The surface this nanobody covers on its target, an endonuclease, centers on a helix bearing aromatic and acidic side chains and extends across a strand and nearby loops.

Target sequence: MIVVEGKIKGKARPRVFNGHAMTPKDTVNYENWVRINYREQDGKYLDGPIKARITAYYPIMSSYSKKRIKSIKEGVEYPTKKPDGDNIAKIILDSLNGIAFKDDSQVIELTILKRYTEELERVEFELEEIRLE

Starting nanobody: QVQLQESGGGLVQAGGSLRLSCTTSGRNISTYRLSWFRQAPGEEREFVGAIASGDGSTYYADSVKGRFTISRDNAKNTFYLQMNSLKTEDTAVYYCAAFGVSRSRGSYYLTYWGQGTQVTVSS

Folding the sequences together gives this model.
């Protein structure tokens, strides 16, 4: 299990100018942060097929009504806001090319969950190499 | 148990500098990632930056990158937030935090907080 603290980021679509794709600076910063956390938290290099599970934890905002906060704590409300789940998965997996695996094409099963948390905003992820019996 | 205490807050004019300190203590404090957060009145607590426990790599929120620097002195059990080119929007209570991760299922992590120090940036 790898934990990446900070504002949840999603892969932004590259802007094309004169045939050049341009990645926003905050995307590059976040990708580096993902790599640092993977290494610091004993992330392994995986050679085989991978199951990836990614959970984005969104903060419960103090501006929410007490009724809304209660609904969230009772598990009947989910975060339906940006970043989109596919963009979150993309930035996490792109960050790990050459670090956790050769290429994210090795990921044959992907789960992305968006949840509220009473703790800090973060992304948690787990990579499991599939073993054949 | 981890204990954290911030110091160095105060009043400063825009464009000025201020250095915050966080004194840390507790079992295995060197294995914890250390972070700075801030909270302005009526706002959510905002991530400012962190220093990794291993090689000392740093990560900053975009709003402060290039102006703030985090450093760590393990011999003194202290880490720092150097704030330069301060703006009025940097006015907040600043908190240091220590982050650890449970090995079990990895579903929970421990975060310890200091009590906060006020930084006020006047124009």
């Amino acid at each position: 299990m790898i934990v990446v603290e900070g504002k949840i980021k999603g892969k932004a679509r590259p802007r094309v100018f004169n045939g050049h794709a341009m990645t926003p600076k905050d995307t590059v910063n976040y990708e580096n942060w993902v790599r640092i956390n993977y290494r610091e938290q004993d992330g392994k290099y995986l050679d085989g097929p991978i199951k990836a599970r990614i959970t984005a934890y969104y903060p419960i905002m103090s501006s929410y009504s007490k009724k809304r906060i209660k609904s969230i704590k009772e598990g009947v409300e989910y975060p339906t806001k940006k970043p989109d789940g596919d963009n979150i998965a993309k930035i996490i997996l792109d960050s790990l090319n050459g670090i956790a695996f050769k290429d994210d094409s090795q990921v044959i099963e992907l789960t992305i969950l968006k949840r509220y948390t009473e703790e800090l905003e973060r992304v948690e992820f787990e990579l499991e190499e599939i073993r054949l019996e | 148990q981890v204990q954290l205490q911030e110091s160095g807050g105060g009043l400063v004019q825009a464009g000025g500098s201020l250095r915050l300190s966080c004194t840390t203590s507790g079992r295995n404090i060197s294995t914890y990632r250390l972070s700075w957060f801030r909270q302005a009145p009526g706002e959510e607590r905002e991530f400012v930056g962190a220093i990794a426990s291993g090689d000392g790599s740093t990560y900053y929120a975009d709003s402060v990158k290039g102006r703030f620097t985090i450093s760590r002195d393990n011999a003194k059990n202290t880490f720092y937030l150097q704030m330069n080119s301060l703006k009025t929007e940097d006015t907040a209570v600043y908190y240091c935090a220590a982050f650890g991760v449970s090995r079990s299922r990895g579903s929970y992590y421990l975060t310890y907080w200091g009590q906060g120090t006020q930084v006020t940036v006047s124009s």

None of these binders has been made or assayed, so all structures and binding effects are predictions. Residues are numbered sequentially along each chain, not by an antibody scheme. Each variant is built on and compared with the parent sequence, the best design up to that point.

What does G54S do in the binder's CDR2? It is predicted to improve binding and is carried forward. Glycine only grazes target Glu40, whereas serine hydrogen-bonds to it through both backbone and side chain, probably securing the loop against the helix.

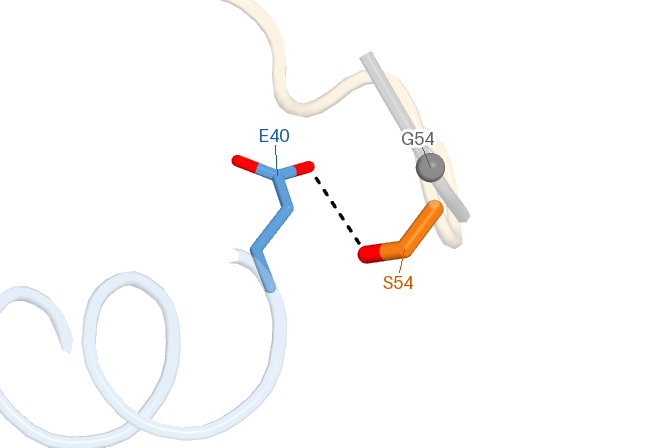
G54S beside target Glu40, with the old residue gray, the new one orange and the target blue. Here and below, any dashes link polar atoms that lie close in one sampled model; the discussion ignores those that don't recur across predictions.

How does Y59T, also in CDR2, fare? This variant is predicted to bind far worse. Binder Tyr59 lies against Asn29, Tyr30 and Trp33 of the target helix, and with threonine no reliable bound arrangement emerges. The short side chain presumably cannot cover the same patch.

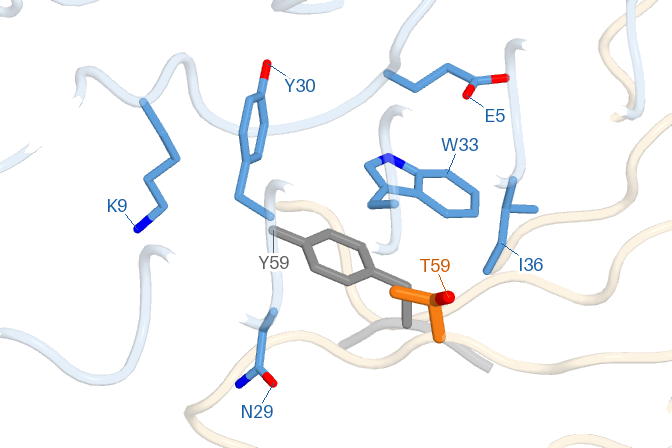
Y59T with target Asn29, Tyr30 and Trp33.

What follows from F99R in CDR3? The swap is expected to help, and it joins the parent sequence. Phenylalanine merely rests against target Glu5, while arginine offers that acidic strand residue a salt bridge. Binder Val101 also comes into contact with target Glu40.

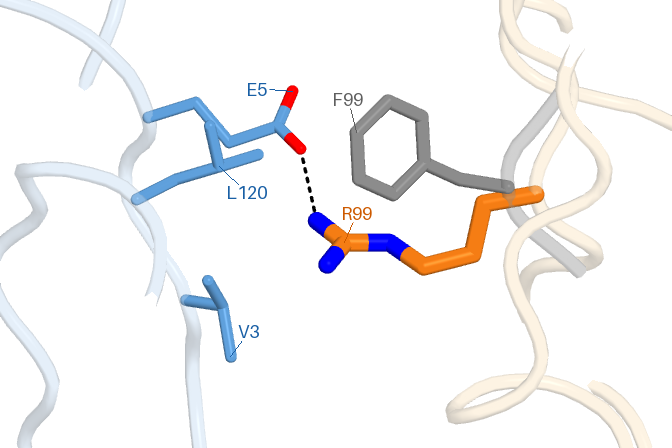
F99R with target Val3, Glu5 and Leu120.

What happens when S57W in CDR2 is paired with S102R in CDR3? Predicted binding stays about the same, and neither is kept. Tryptophan extends the serine's contact with target Ile36 to Asn32 and Trp33, while binder Arg102 only skims target Asp42, much as serine does. The wider contact brings no evident net gain.

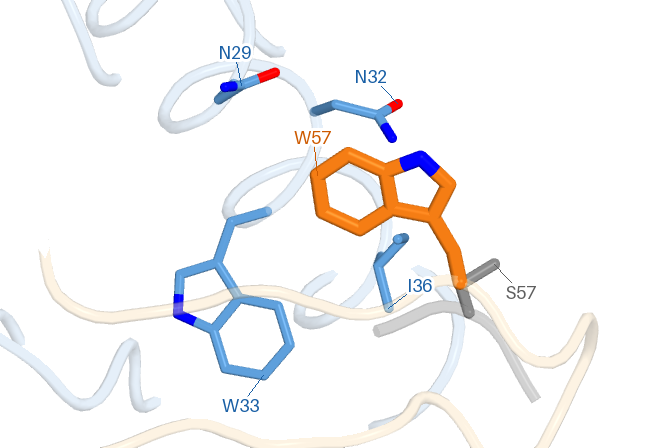
S57W with target Asn29, Asn32, Trp33 and Ile36.

Does D55Y in CDR2 change anything? It is predicted to impair binding. Neither side chain touches the target consistently, so direct contacts do not explain this. The effect may be indirect: binder Arg33 loses a salt bridge to target Glu40, and binder Lys65 a hydrogen bond to target Asn29.

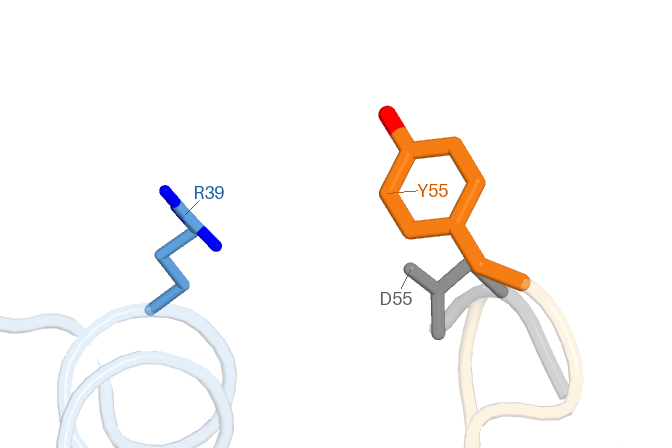
D55Y near target Arg39.

How does S57F compare with the parent sequence? It is predicted to bind about equally well, so serine stays. Like tryptophan, the ring reaches beyond target Ile36 to Asn32 and Trp33. Binder Lys65 trades its hydrogen bond with target Asn29 for a salt bridge with Asp26. Bulk seems tolerated here but unrewarded.

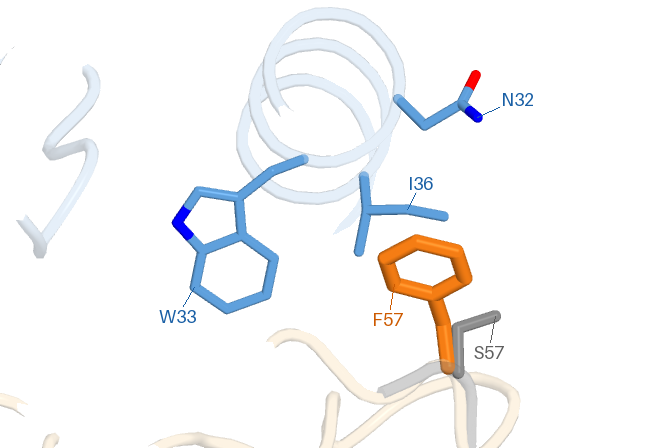
S57F with target Asn32, Trp33 and Ile36.

What about Y59A together with the CDR3 swap Y108M? The pair is expected to hurt badly, and the binder cannot be placed on the target with confidence. Binder Tyr108 has no stable contact to lose, so removing the Tyr59 ring from the helix is the likelier cause, though this variant does not separate them.

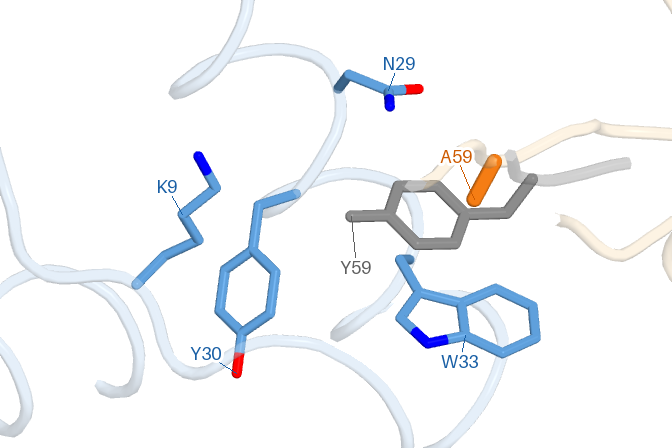
Y59A with target Lys9, Asn29, Tyr30 and Trp33.

How do S53P and Y59V act together in CDR2? Binding is predicted to be much worse, with no dependable model of the complex. Proline lacks the hydroxyl and backbone NH of binder Ser53, which hydrogen-bonds to target Glu40, and valine lacks tyrosine's broad face. Either swap could contribute.

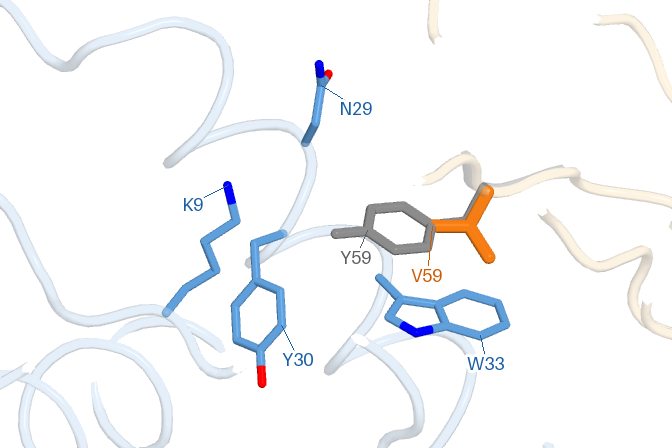
Y59V overlaid on the parent's pose, with target Lys9, Asn29, Tyr30 and Trp33.

What does a long, charged side chain do in Y59R? It is predicted to impair binding severely, leaving the binder's position uncertain. Arginine has reach, but apparently cannot reproduce the fit of tyrosine against target Asn29, Tyr30 and Trp33.

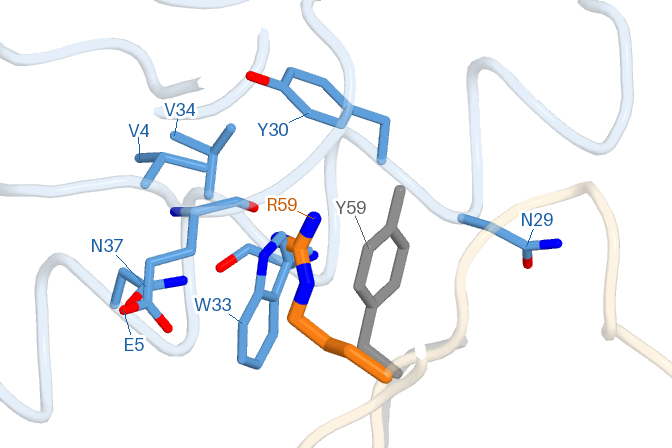
Y59R overlaid on the parent's pose, with target Glu5, Asn29, Tyr30 and Trp33.

What is the effect of V101L in CDR3? It is expected to make little difference and is not adopted. Valine touches target Glu40 and Gln41, and leucine only Glu40. A larger hydrocarbon probably has little to gain from these polar neighbors.

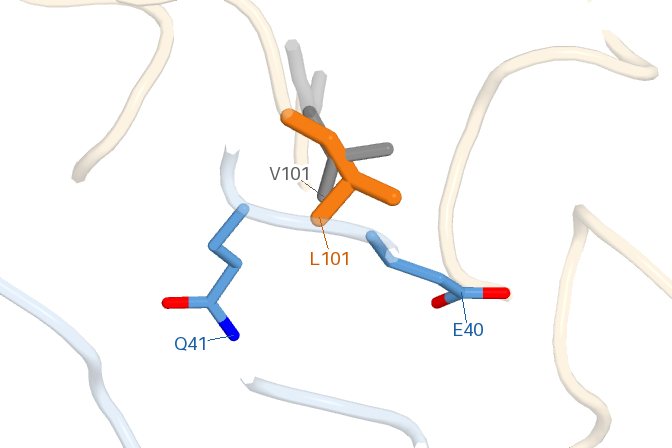
V101L with target Glu40 and Gln41.

How does the binder respond to R33Y in CDR1? It is predicted to bind far worse. Binder Arg33 forms salt bridges with target Glu5 and Glu40, hydrogen-bonds to Asn37 and leans on Trp33. Tyrosine retains only the Trp33 contact, suggesting that its rigid ring fits this site poorly and makes up for none of the losses.

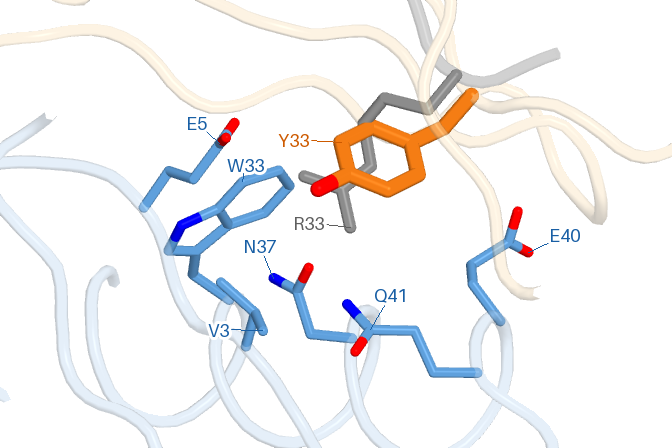
R33Y with target Glu5, Trp33, Asn37 and Glu40.

What comes of A52Y in CDR2? This swap is expected to hurt greatly. Alanine sits just within reach of target Ile36 and Glu40, and with tyrosine no convincing complex is found. There is probably too little room for a ring.

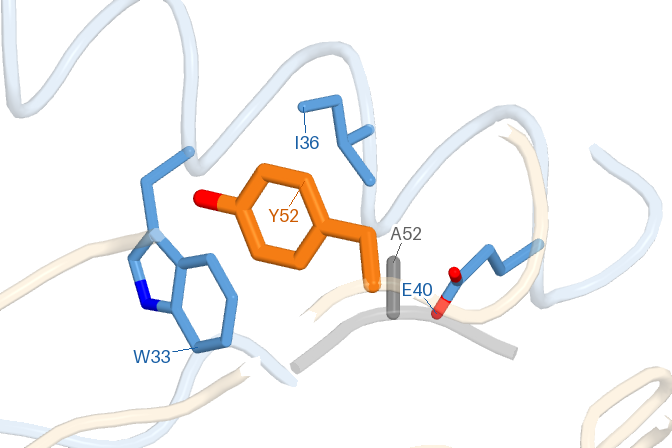
A52Y with target Trp33, Ile36 and Glu40.

What if the charge is reversed, as in R33D? The variant is predicted to bind worse. Aspartate gives up arginine's contacts and puts a negative charge near target Glu40, where repulsion is likely. New contacts, including a hydrogen bond from binder Arg99 to target Asn37, may cushion the loss.

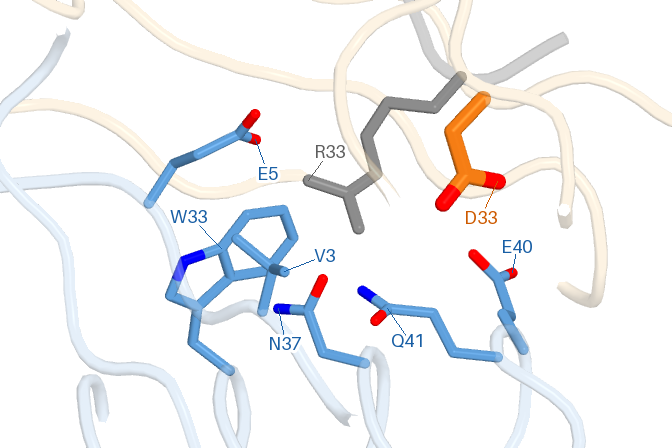
R33D with target Glu5, Trp33, Asn37 and Glu40.

How does an exchange of aromatics, Y59W, turn out? It is predicted to impair binding sharply. Tyrosine's packing on the helix gives way to an unresolved binding mode. Aromatic character alone seems insufficient, and the ring's size or its hydroxyl may matter.

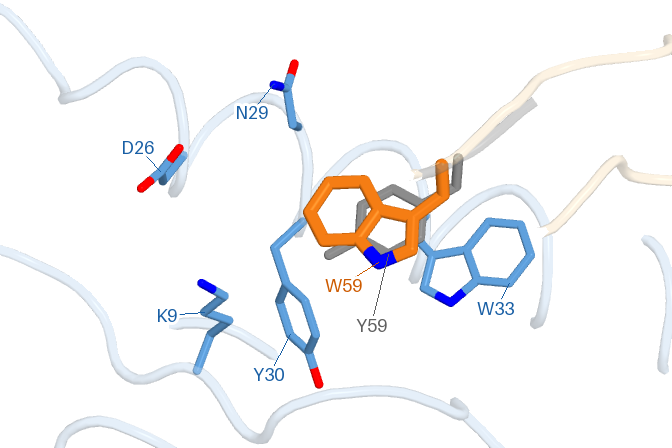
Y59W with target Lys9, Asp26, Asn29, Tyr30 and Trp33.

What results from combining Y59I with Y108L? Far worse binding is predicted. Isoleucine keeps the contact with target Trp33 but not those with Asn29 and Tyr30, and binder Glu44 lets go of target Ser62. Unlike the tyrosine it replaces, binder Leu108 settles against target Val3 and Gln41, apparently without offsetting these losses.

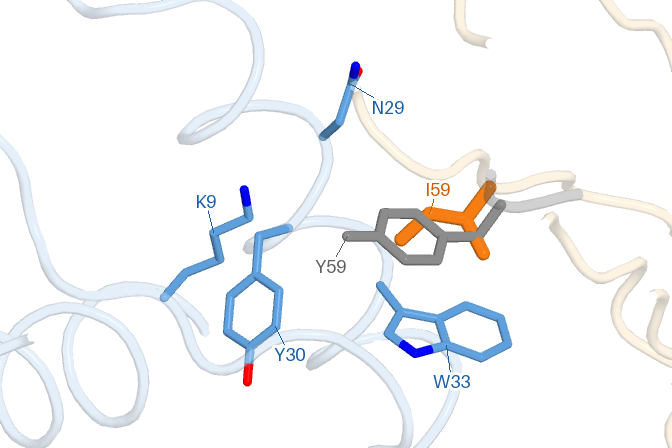
Y59I with target Lys9, Asn29, Tyr30 and Trp33.

How do the adjacent CDR1 swaps Y32N and R33I fare? Together they are predicted to improve binding, and both enter the parent sequence. Where binder Tyr32 has no lasting contact, asparagine touches target Glu40 and hydrogen-bonds to its backbone. Isoleucine forfeits arginine's salt bridges but nestles against target Trp33, Asn37 and Glu40.

CDR2 adjusts too: binder Ala52 meets target Glu40, binder Ser54 hydrogen-bonds to target Arg39, and binder Ser53 loses its bonds to Glu40. Close packing and new hydrogen bonds may outweigh the lost charge pairing, but neither swap can be credited alone.

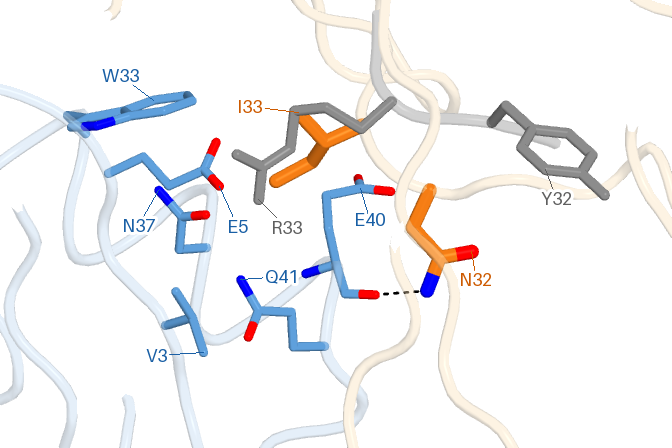
R33I and Y32N with target Trp33, Asn37, Glu40 and Gln41.

What do A52G and S54D do in CDR2? They are expected to hurt considerably and are not kept. Glycine loses most of alanine's contact with target Glu40. Aspartate makes a backbone hydrogen bond to Glu40, but loses serine's bond to target Arg39 and sets one acid beside another. Binder Asn32 also loses its hydrogen bond. Looser packing and repulsion are both plausible causes.

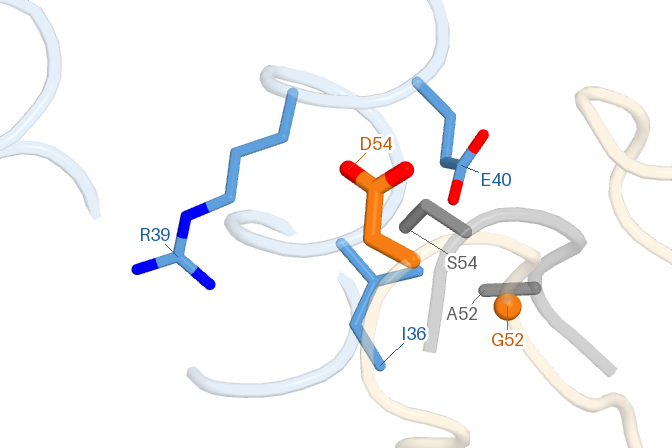
S54D and A52G with target Ile36, Arg39 and Glu40.

The best design overall carries Y32N, R33I, G54S and F99R. It has a confidently modelled interface and is predicted to bind far better than the starting nanobody.

Final sequence: QVQLQESGGGLVQAGGSLRLSCTTSGRNISTNILSWFRQAPGEEREFVGAIASSDGSTYYADSVKGRFTISRDNAKNTFYLQMNSLKTEDTAVYYCAARGVSRSRGSYYLTYWGQGTQVTVSS

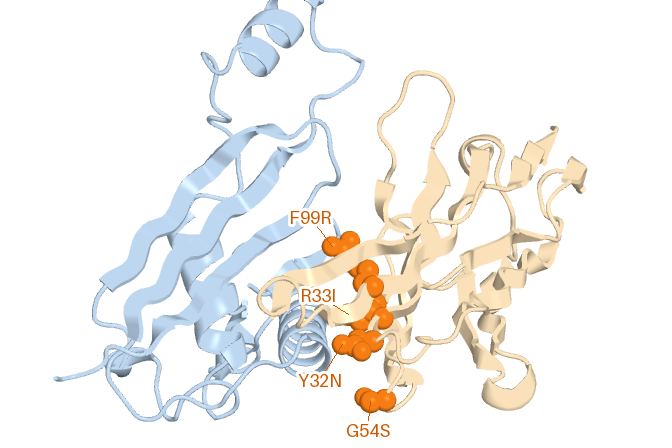
The final complex, with the target pale blue, the binder pale orange and the side chains that differ from the start as orange spheres.

Against this target, the predictions favor a binder that fits the helix closely and complements the nearby acids. Binder position 59 calls for tyrosine across target Asn29, Tyr30 and Trp33, since every variant replacing it is predicted to bind far worse. Arginine at binder position 99 suits target Glu5, while a small alanine at 52 and a hydrogen-bonding serine at 54 suit target Glu40. In CDR1, Asn32 and the compact, nonpolar Ile33 are favored as a pair. The binder's framework residues Phe37, Arg45 and Trp113 also contact target Leu120, though no variant probes them.

The predictions argue against acidic side chains facing target Glu40 and against tyrosine at binder positions 33, 52 and 55. Added bulk at 57 or 101 offers no expected benefit.